Side-chain replacements in a minibinder against a family I36 peptidase inhibitor

The target was a protein of peptidase inhibitor family I36 from Actinomycetes, modelled with the sequence: MTVRSQHAAKIVFSAAAAALGVLGLTAPQVAAADRPVPSISAKADKNARAIAAENPVAVVAAATVCGTGYNLYRAEQLPDASRLGTLFVYVKGSNPASNDAPTCAIFDNNTSGAKWMKLKLCSNYTAEGCASDEGNFSQYAGPVYRAHGGCGTVTALMKNTSSSSTYLVNAVRDSTNCN

The starting design was a minibinder of 68 residues: QVNLIAVLEQLFRYYEGPREEYKAAGKPVKDVIKKHLEALKNLQSDDPEEKEFKERIKRKLEKDLAEE

Predicted complex (target, then binder):
């Protein structure tokens, strides 16, 4: 969990073509107008905002995998602060109608090795059903998409192996805030 | 702002792993590669170091795609 702080400091140092390990490095400001910034939904909850503040690189990278127009809506460390994984839920649009918006989920593996993981996103529209991604992954499960994934259900599962009887992560969540 | 090198490293980590994991999991390996190539297109820079690093990642993905 604390690795992300050290990771961020390491990342700043590695960007120093001119030995710029100093945070006063303004090289990004002179580079491209399209430099990535975390794109946060106006309806994002406080956990999403906190995780984006602490993990901006991961939030941008997952958004980029989800595609253009997807903004972070919710994020959660799982199973708890021990953070064996991170659930990211993105919604298309800057201020979407939560109950009807296209939704993309990604479930990061924050452990040191491959884990059996399953990520499932079920639409608010029963007829749309669910999209899932399941396997032994070292990096992440997903992306999974539903056109009407807002106010749907996201399930994030992790085990040491597919045959393990113990879940390291067993989370079922609303995909967005429906109330 | 976010450091683009760090984002590119994370994107590569999202893909860097044995293609066998994705194949064994039933992920459509070609589509995964193509999706990451598409994601790279959305990360543009005028900085020579960032462009060179992005190009390295792109070449790796293109090689992997050609082998599929």
């Amino acid at each position: 969990m604390t690795v992300r702080s050290q990771h961020a400091a390491k990342i700043v140092f590695s960007a120093a073509a001119a030995a710029l390990g100093v945070l006063g490095l303004t090289a990004p400001q002179v580079a491209a107008a399209d430099r990535p910034v975390p794109s946060i939904s106006a309806k994002a909850d406080k956990n999403a905002r906190a995780i984006a503040a602490e993990n901006p690189v991961a939030v941008v990278a997952a958004a980029t995998v989800c595609g253009t127009g997807y903004n972070l809506y919710r994020a959660e460390q799982l199973p708890d602060a021990s953070r064996l994984g991170t659930l990211f839920v993105y919604v298309k649009g800057s201020n979407p109608a939560s109950n009807d918006a296209p939704t993309c989920a990604i479930f990061d593996n924050n452990t040191s090795g491959a884990k059996w993981m399953k990520l499932k996103l079920c639409s608010n529209y029963t007829a749309e059903g669910c999209a899932s991604d399941e396997g032994n992954f070292s990096q992440y499960a997903g992306p999974v998409y539903r056109a009407h994934g807002g106010c749907g259900t996201v399930t994030a599962l992790m085990k040491n192996t597919s045959s393990s009887s113990t879940y390291l992560v067993n989370a079922v969540r609303d995909s967005t805030n429906c109330n | 702002q976010v450091n683009l090198i760090a984002v590119l490293e994370q994107l590569f980590r999202y893909y860097e792993g044995p293609r066998e994991e994705y194949k064994a999991a039933g992920k459509p390996v070609k589509d995964v590669i193509k999706k990451h190539l598409e994601a790279l297109k959305n990360l543009q820079s005028d900085d020579p170091e960032e462009k060179e690093f992005k190009e390295r990642i792109k070449r790796k993905l293109e090689k992997d795609l050609a082998e599929e």

All structures and effects described here were computed, not measured, and real binding may differ.

The first step was Y14M, in helix 1 of the binder. The tyrosine had rested against target A61, A62, V65 and Y140 and hydrogen-bonded to D108. What followed was a predicted enhancement of binding, and the replacement was kept. Methionine retained target A61, V65 and Y140, gave up A62 and D108, and gained a backbone hydrogen bond with Y140. This largely nonpolar patch may have been easier to occupy without a bulky, rigid ring.

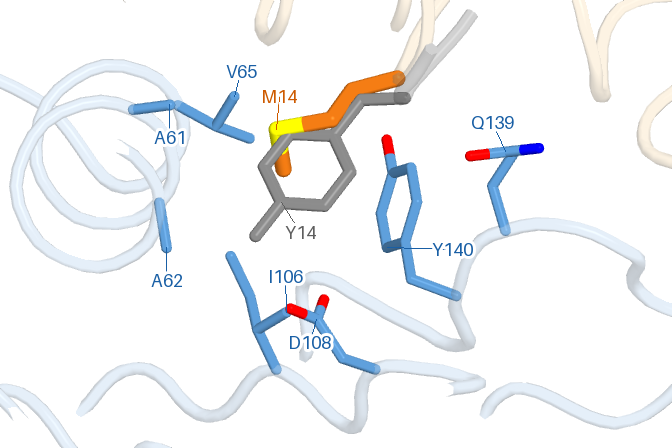
Y14M beside target A61, V65, D108 and Y140, with the old side chain in gray, the new one in orange and target residues in blue. These views use one predicted model apiece and draw its polar contacts as dashes; some don't hold up in repeat predictions, and the text doesn't count them.

Further along helix 1, Y22E replaced a tyrosine that lay against target Y140 and hydrogen-bonded to it. Upon this replacement the complex was predicted to form less readily, so the tyrosine stayed. Glutamate found no lasting partner, and the binder shifted, bringing its P18 to target Y140 while its A25 and K27 left target F137 and D133. A carboxylate was probably a poor substitute for a ring on this aromatic surface.

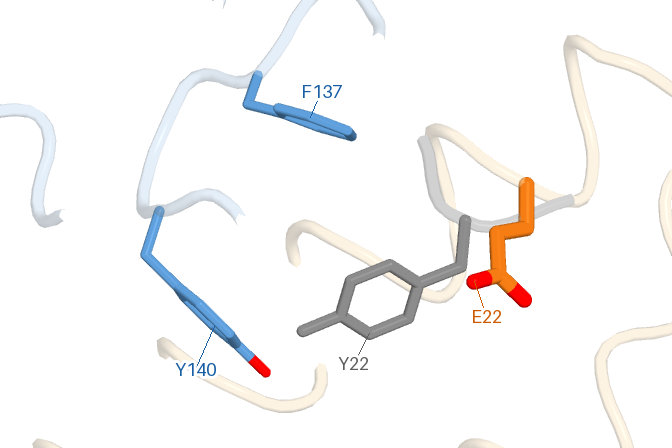
Y22E with target F137 and Y140.

The next step combined V2M, M14L and E21K. Binder V2, in the N-terminal loop, had touched target P36, P56 and V60, with a backbone-to-backbone hydrogen bond to P36. M14 had met target A61, V65 and Y140, while E21 had leaned on target F137 and hydrogen-bonded to S138. When these replacements entered the best design so far, predicted binding was greatly weakened, and they were discarded. The binder could no longer be placed reliably. Lysine cannot accept hydrogen bonds as glutamate does, which offered one explanation, but the effects could not be separated.

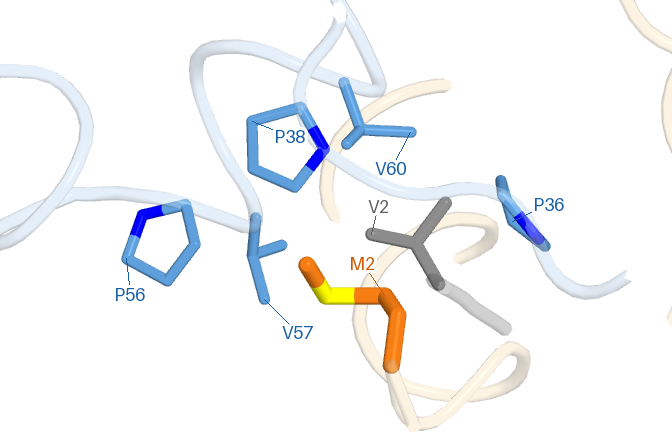
V2M among target P36, P38, P56, V57 and V60.

Q10F exchanged a helix 1 glutamine that touched target V57 and A61. Introduced into this binder, it was a large setback for modelled binding and was dropped. The ring kept those neighbours and added A58, but the binder moved, losing the hydrogen bond from its E21 to the side chain of target S138 and the contact of its A25 with target F137. Accommodating the ring may have disturbed the far end of the helix.

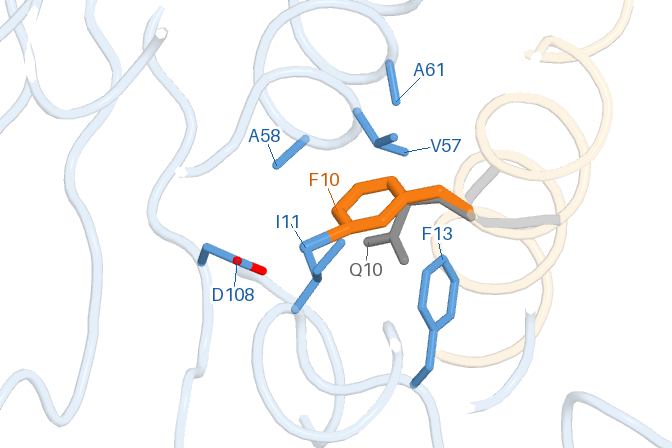
Q10F near target V57, A58, A61 and D108, with the old binder laid onto the new pose.

V2A, V7I and E21A were then tried together. Binder V2 had held the backbone of target P36, V7 in helix 1 had touched target V60, and E21 had engaged target F137 and S138. The set was predicted to be strongly affinity-reducing and was not retained. In a shifted pose, I7 spread over target P36, V57 and V60, but A2 kept only P56 and A21 only F137. The lost hydrogen bonds to target P36 and S138 plausibly outweighed the added packing.

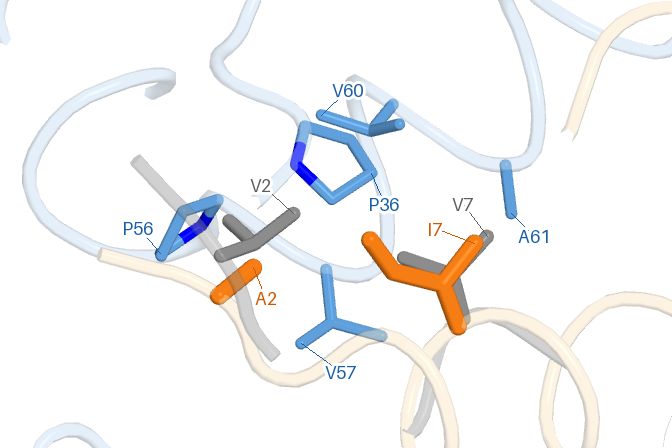
V2A and V7I near target P36, P56, V57 and V60, with the old binder laid onto the new pose.

N3I and A25L altered a loop asparagine that grazed target R35 and a helix 1 alanine that met target F137. The computed consequence was impaired binding, and neither was kept. I3 reached target D34 and L25 covered G135 and F137, yet the binder slid and its V2 lost the backbone bond to target P36. The new contacts seemed to have come at the expense of the N-terminal attachment.

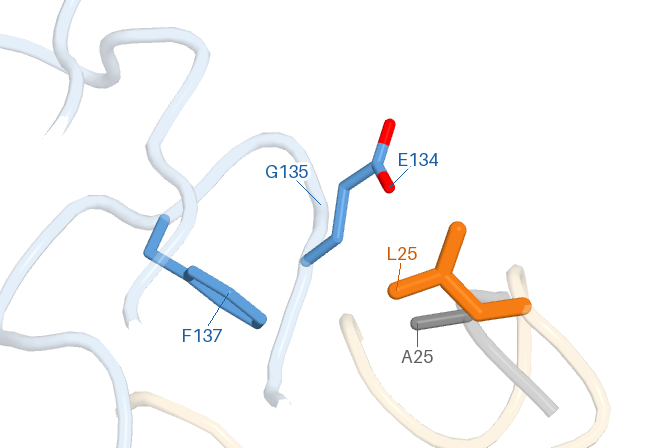
A25L near target E134, G135 and F137, with the old binder superposed on the new pose.

K27Y acted on the loop after helix 1, where the lysine had formed a salt bridge with target D133 and a hydrogen bond to the backbone of G142. Upon this replacement the modelled complex formed far less readily, and the lysine was retained. The binder adopted a different pose in which the tyrosine had no persistent contact. A flexible, positive side chain probably suited this acidic spot better than a neutral ring.

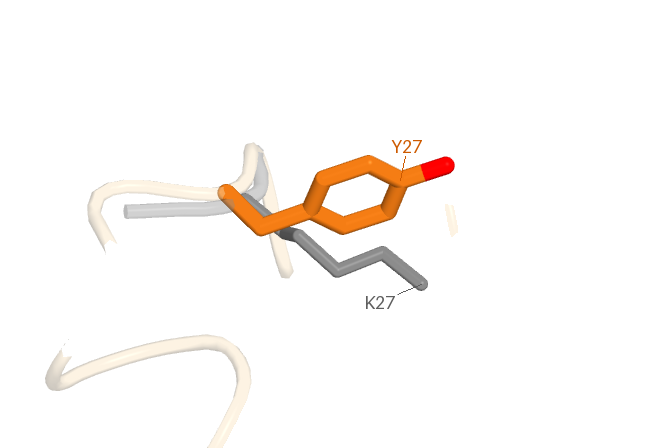
K27Y with the old binder laid onto the new pose and no target residue close enough to draw.

M14G removed the binder side chain that sat against target A61, V65 and Y140. When it was introduced, predicted binding was left essentially unchanged, and the best design so far kept its methionine. Glycine did not engage the target, and the binder docked differently. The contacts did not explain this tolerance, although the other docking arrangement may have compensated.

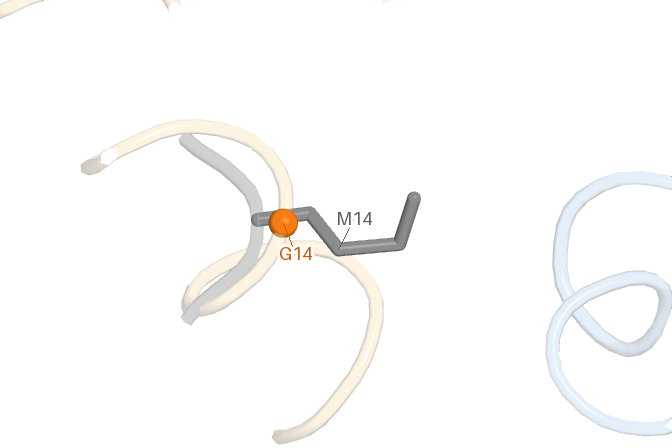
M14G with the old binder laid onto the new pose and no target residue within drawing distance.

L4M and Q10R both fell in helix 1, where the leucine had touched target P36 and the glutamine target V57 and A61. Together they were an improvement for predicted binding and were carried forward alongside Y14M. M4 stayed on target P36, while R10 preserved the glutamine's contacts and added a salt bridge to target D108. Binder K35 also settled against target Y145. The new charge pair was a plausible contributor, but neither replacement was tested alone.

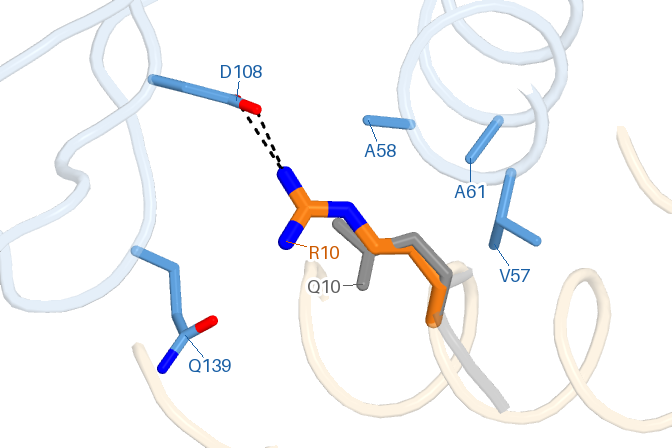
Q10R with target V57, A58, A61, D108 and Q139.

V2Y, A39L and D47I followed. Binder V2 had contacted target P36, P56 and V57, A39 in helix 2 had rested on target T64, and the loop residue D47 had only brushed target A33. The result was a large impairment of computed binding, and the set was rejected. Y2 moved its backbone hydrogen bond from target P36 to R35, and L39 extended to target V65. Meanwhile binder M4 lost target P36, and binder K35 no longer lay against target V65 and Y145. The larger side chains may have displaced their neighbours.

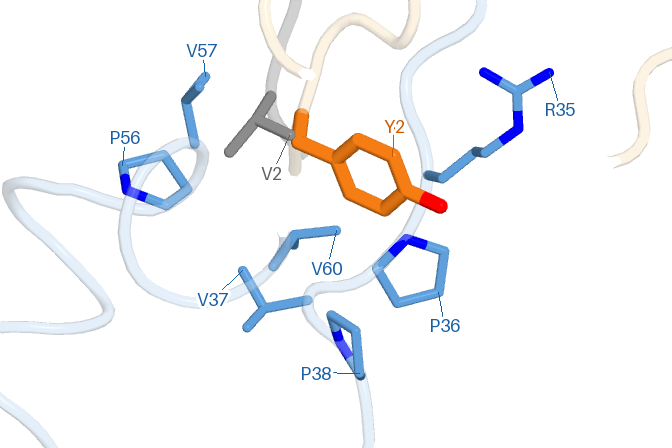
V2Y with target R35, P36, P38 and V60.

M4E and M14A replaced the binder methionines that lay, respectively, on target P36 and on target A61, V65 and Y140. With this pair the complex was expected to form far less readily, so both methionines remained. No dependable pose emerged from which to read contacts. Since position 14 had earlier tolerated glycine, suspicion fell on the charge placed beside the target's nonpolar P36, though a joint effect was also possible.

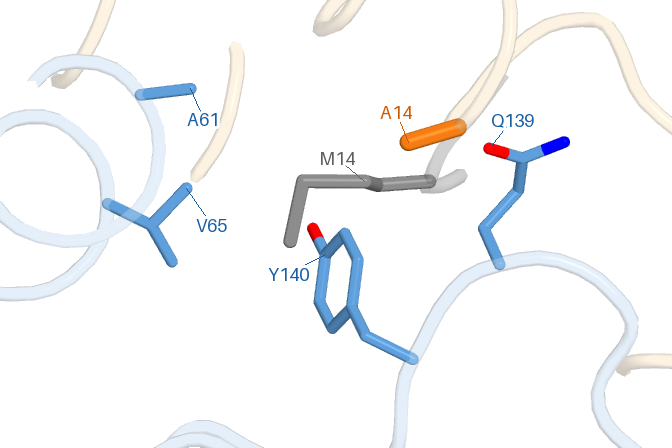
M14A with target A61, V65, Q139 and Y140.

Another step brought together P18K, E21D and N42S. In helix 1, P18 had touched target Q139 and E21 had engaged target F137 and S138, while N42 in helix 2 had hydrogen-bonded to target T68. When these were introduced into the best design so far, predicted binding was greatly improved, and all were adopted. K18 formed a salt bridge with target D133, lay along Y140 and hydrogen-bonded to the backbones of Y140 and G142. D21 preserved the glutamate's interactions, whereas S42 only skimmed target T64 and T68. Binder K27 gave up its own bridge to target D133, and binder M14 lost target V65. The polar network around K18 seemed the likeliest source of the gain, although no variant isolated it.

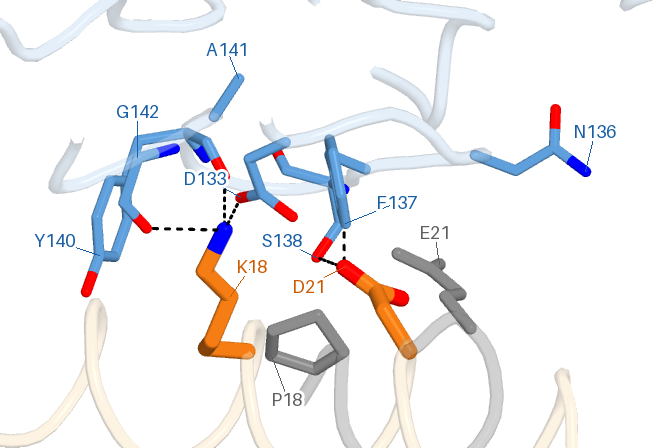
E21D and P18K with target D133, F137, S138, Y140 and G142.

N3S and K35I changed a loop asparagine with no regular partner and a helix 2 lysine that touched target V65 and hydrogen-bonded to Y145. In this binder they were a neutral change for modelled binding and were left out. S3 grazed target P36, and I35 met target P143. Binder L11 gained target A61 and T64 as binder M14 lost A61, so gains and losses may have balanced.

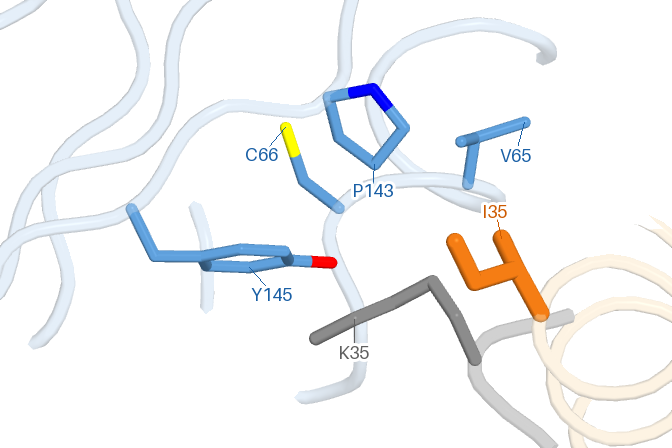
K35I with target V65, C66, P143 and Y145.

R10Q, R13K and H36N came next. Binder R10 had bridged to target D108, R13 had brushed target Q139, and H36 in helix 2 had hydrogen-bonded to target Y140. The combination was predicted to be affinity-neutral and was not taken up. Q10 lost the bridge and N36 lost touch with the target, but K13 settled on target Q139 and binder K27 regained its bridge to target D133. The bonds made by R10 and H36 therefore appeared replaceable in this setting.

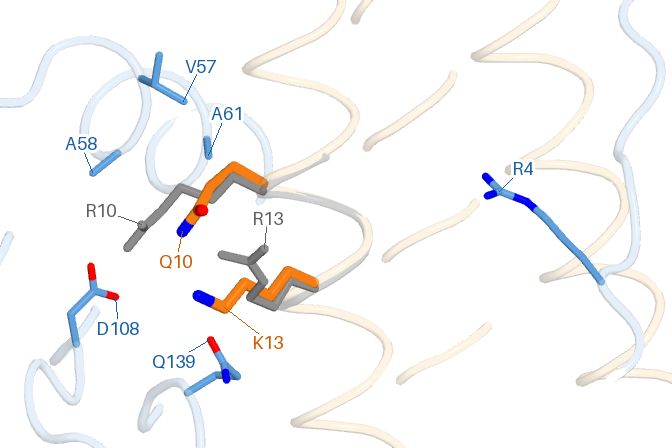
R10Q and R13K with target V57, A61, D108 and Q139.

I57V shortened a residue in binder helix 3 that had no sustained contact with the target. No net effect on predicted binding followed, and the isoleucine stayed. Valine was likewise unengaged, although a shift in pose brought binder D21 to target N136 and binder K35 to target P143. A methyl group outside the interface presumably mattered little.

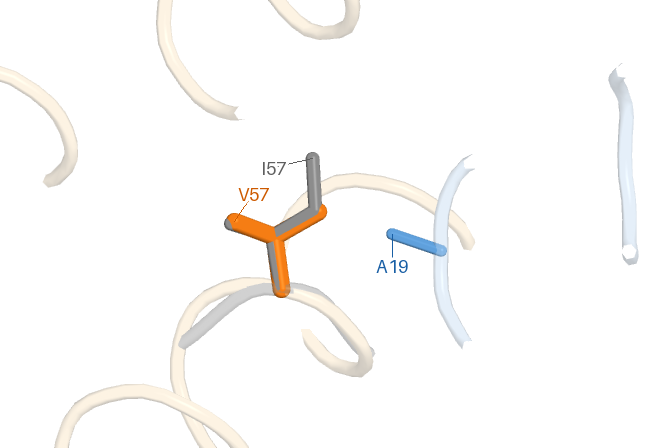
I57V with target A19, the old binder laid onto the new pose.

V7I, now on its own, enlarged the helix 1 valine that touched target V60. Upon this replacement the complex was predicted to form about as readily, and the valine was retained. Isoleucine added target P36 to V60 without evident benefit. This suggested that the earlier loss with V2A, V7I and E21A had owed more to the alanines, although the background had since changed.

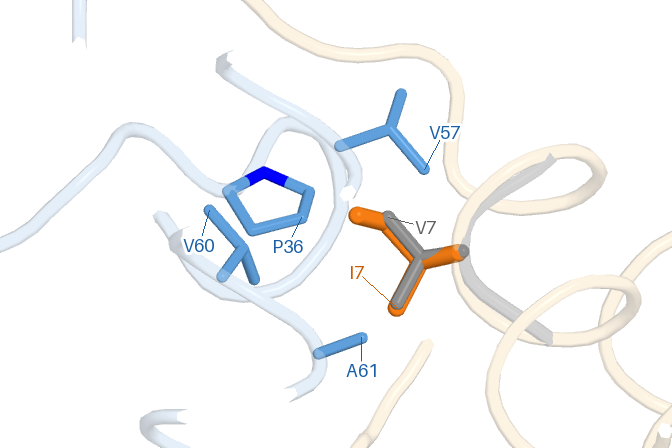
V7I with target P36, V57, V60 and A61, the old binder laid onto the new pose.

The best design overall carried L4M, Q10R, Y14M, P18K, E21D and N42S. It was predicted to bind far better than the starting design, with a confidently modelled interface, and its sequence was: QVNMIAVLERLFRMYEGKREDYKAAGKPVKDVIKKHLEALKSLQSDDPEEKEFKERIKRKLEKDLAEE

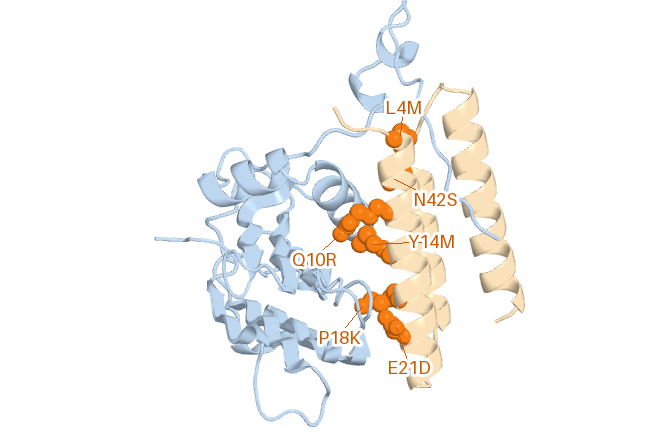
The whole final complex, with the target in pale blue, the binder in pale orange and side chains that differ from the start as orange spheres.

Taken together, the predictions favored a binder whose N-terminal loop and first helix carried most of the interface. At one end, nonpolar side chains of modest bulk at binder positions 2, 4, 6 and 7 covered target P36, P56, V57 and V60, with V2 also bonding to the backbone of P36. In the middle, position 10 accepted arginine or glutamine, and methionine was preferred to tyrosine at position 14. At the other end, the favored combination was K18 facing target D133 and the nearby backbone, a carboxylate at position 21 for target S138, Y22 against target F137, and K27 in the following loop. Binder A39 and L43 added packing on target T64, while the hydrogen bonds of binder K35 and H36 appeared less essential.

The predictions disfavored phenylalanine at binder position 10, glutamate at 22 and tyrosine at 27. With less certainty, because the replacements came in groups, they also argued against replacing V2, placing a negative charge at position 4 or removing the acid at 21. Extra hydrophobic bulk was best avoided wherever it drew the binder away from its existing hydrogen bonds.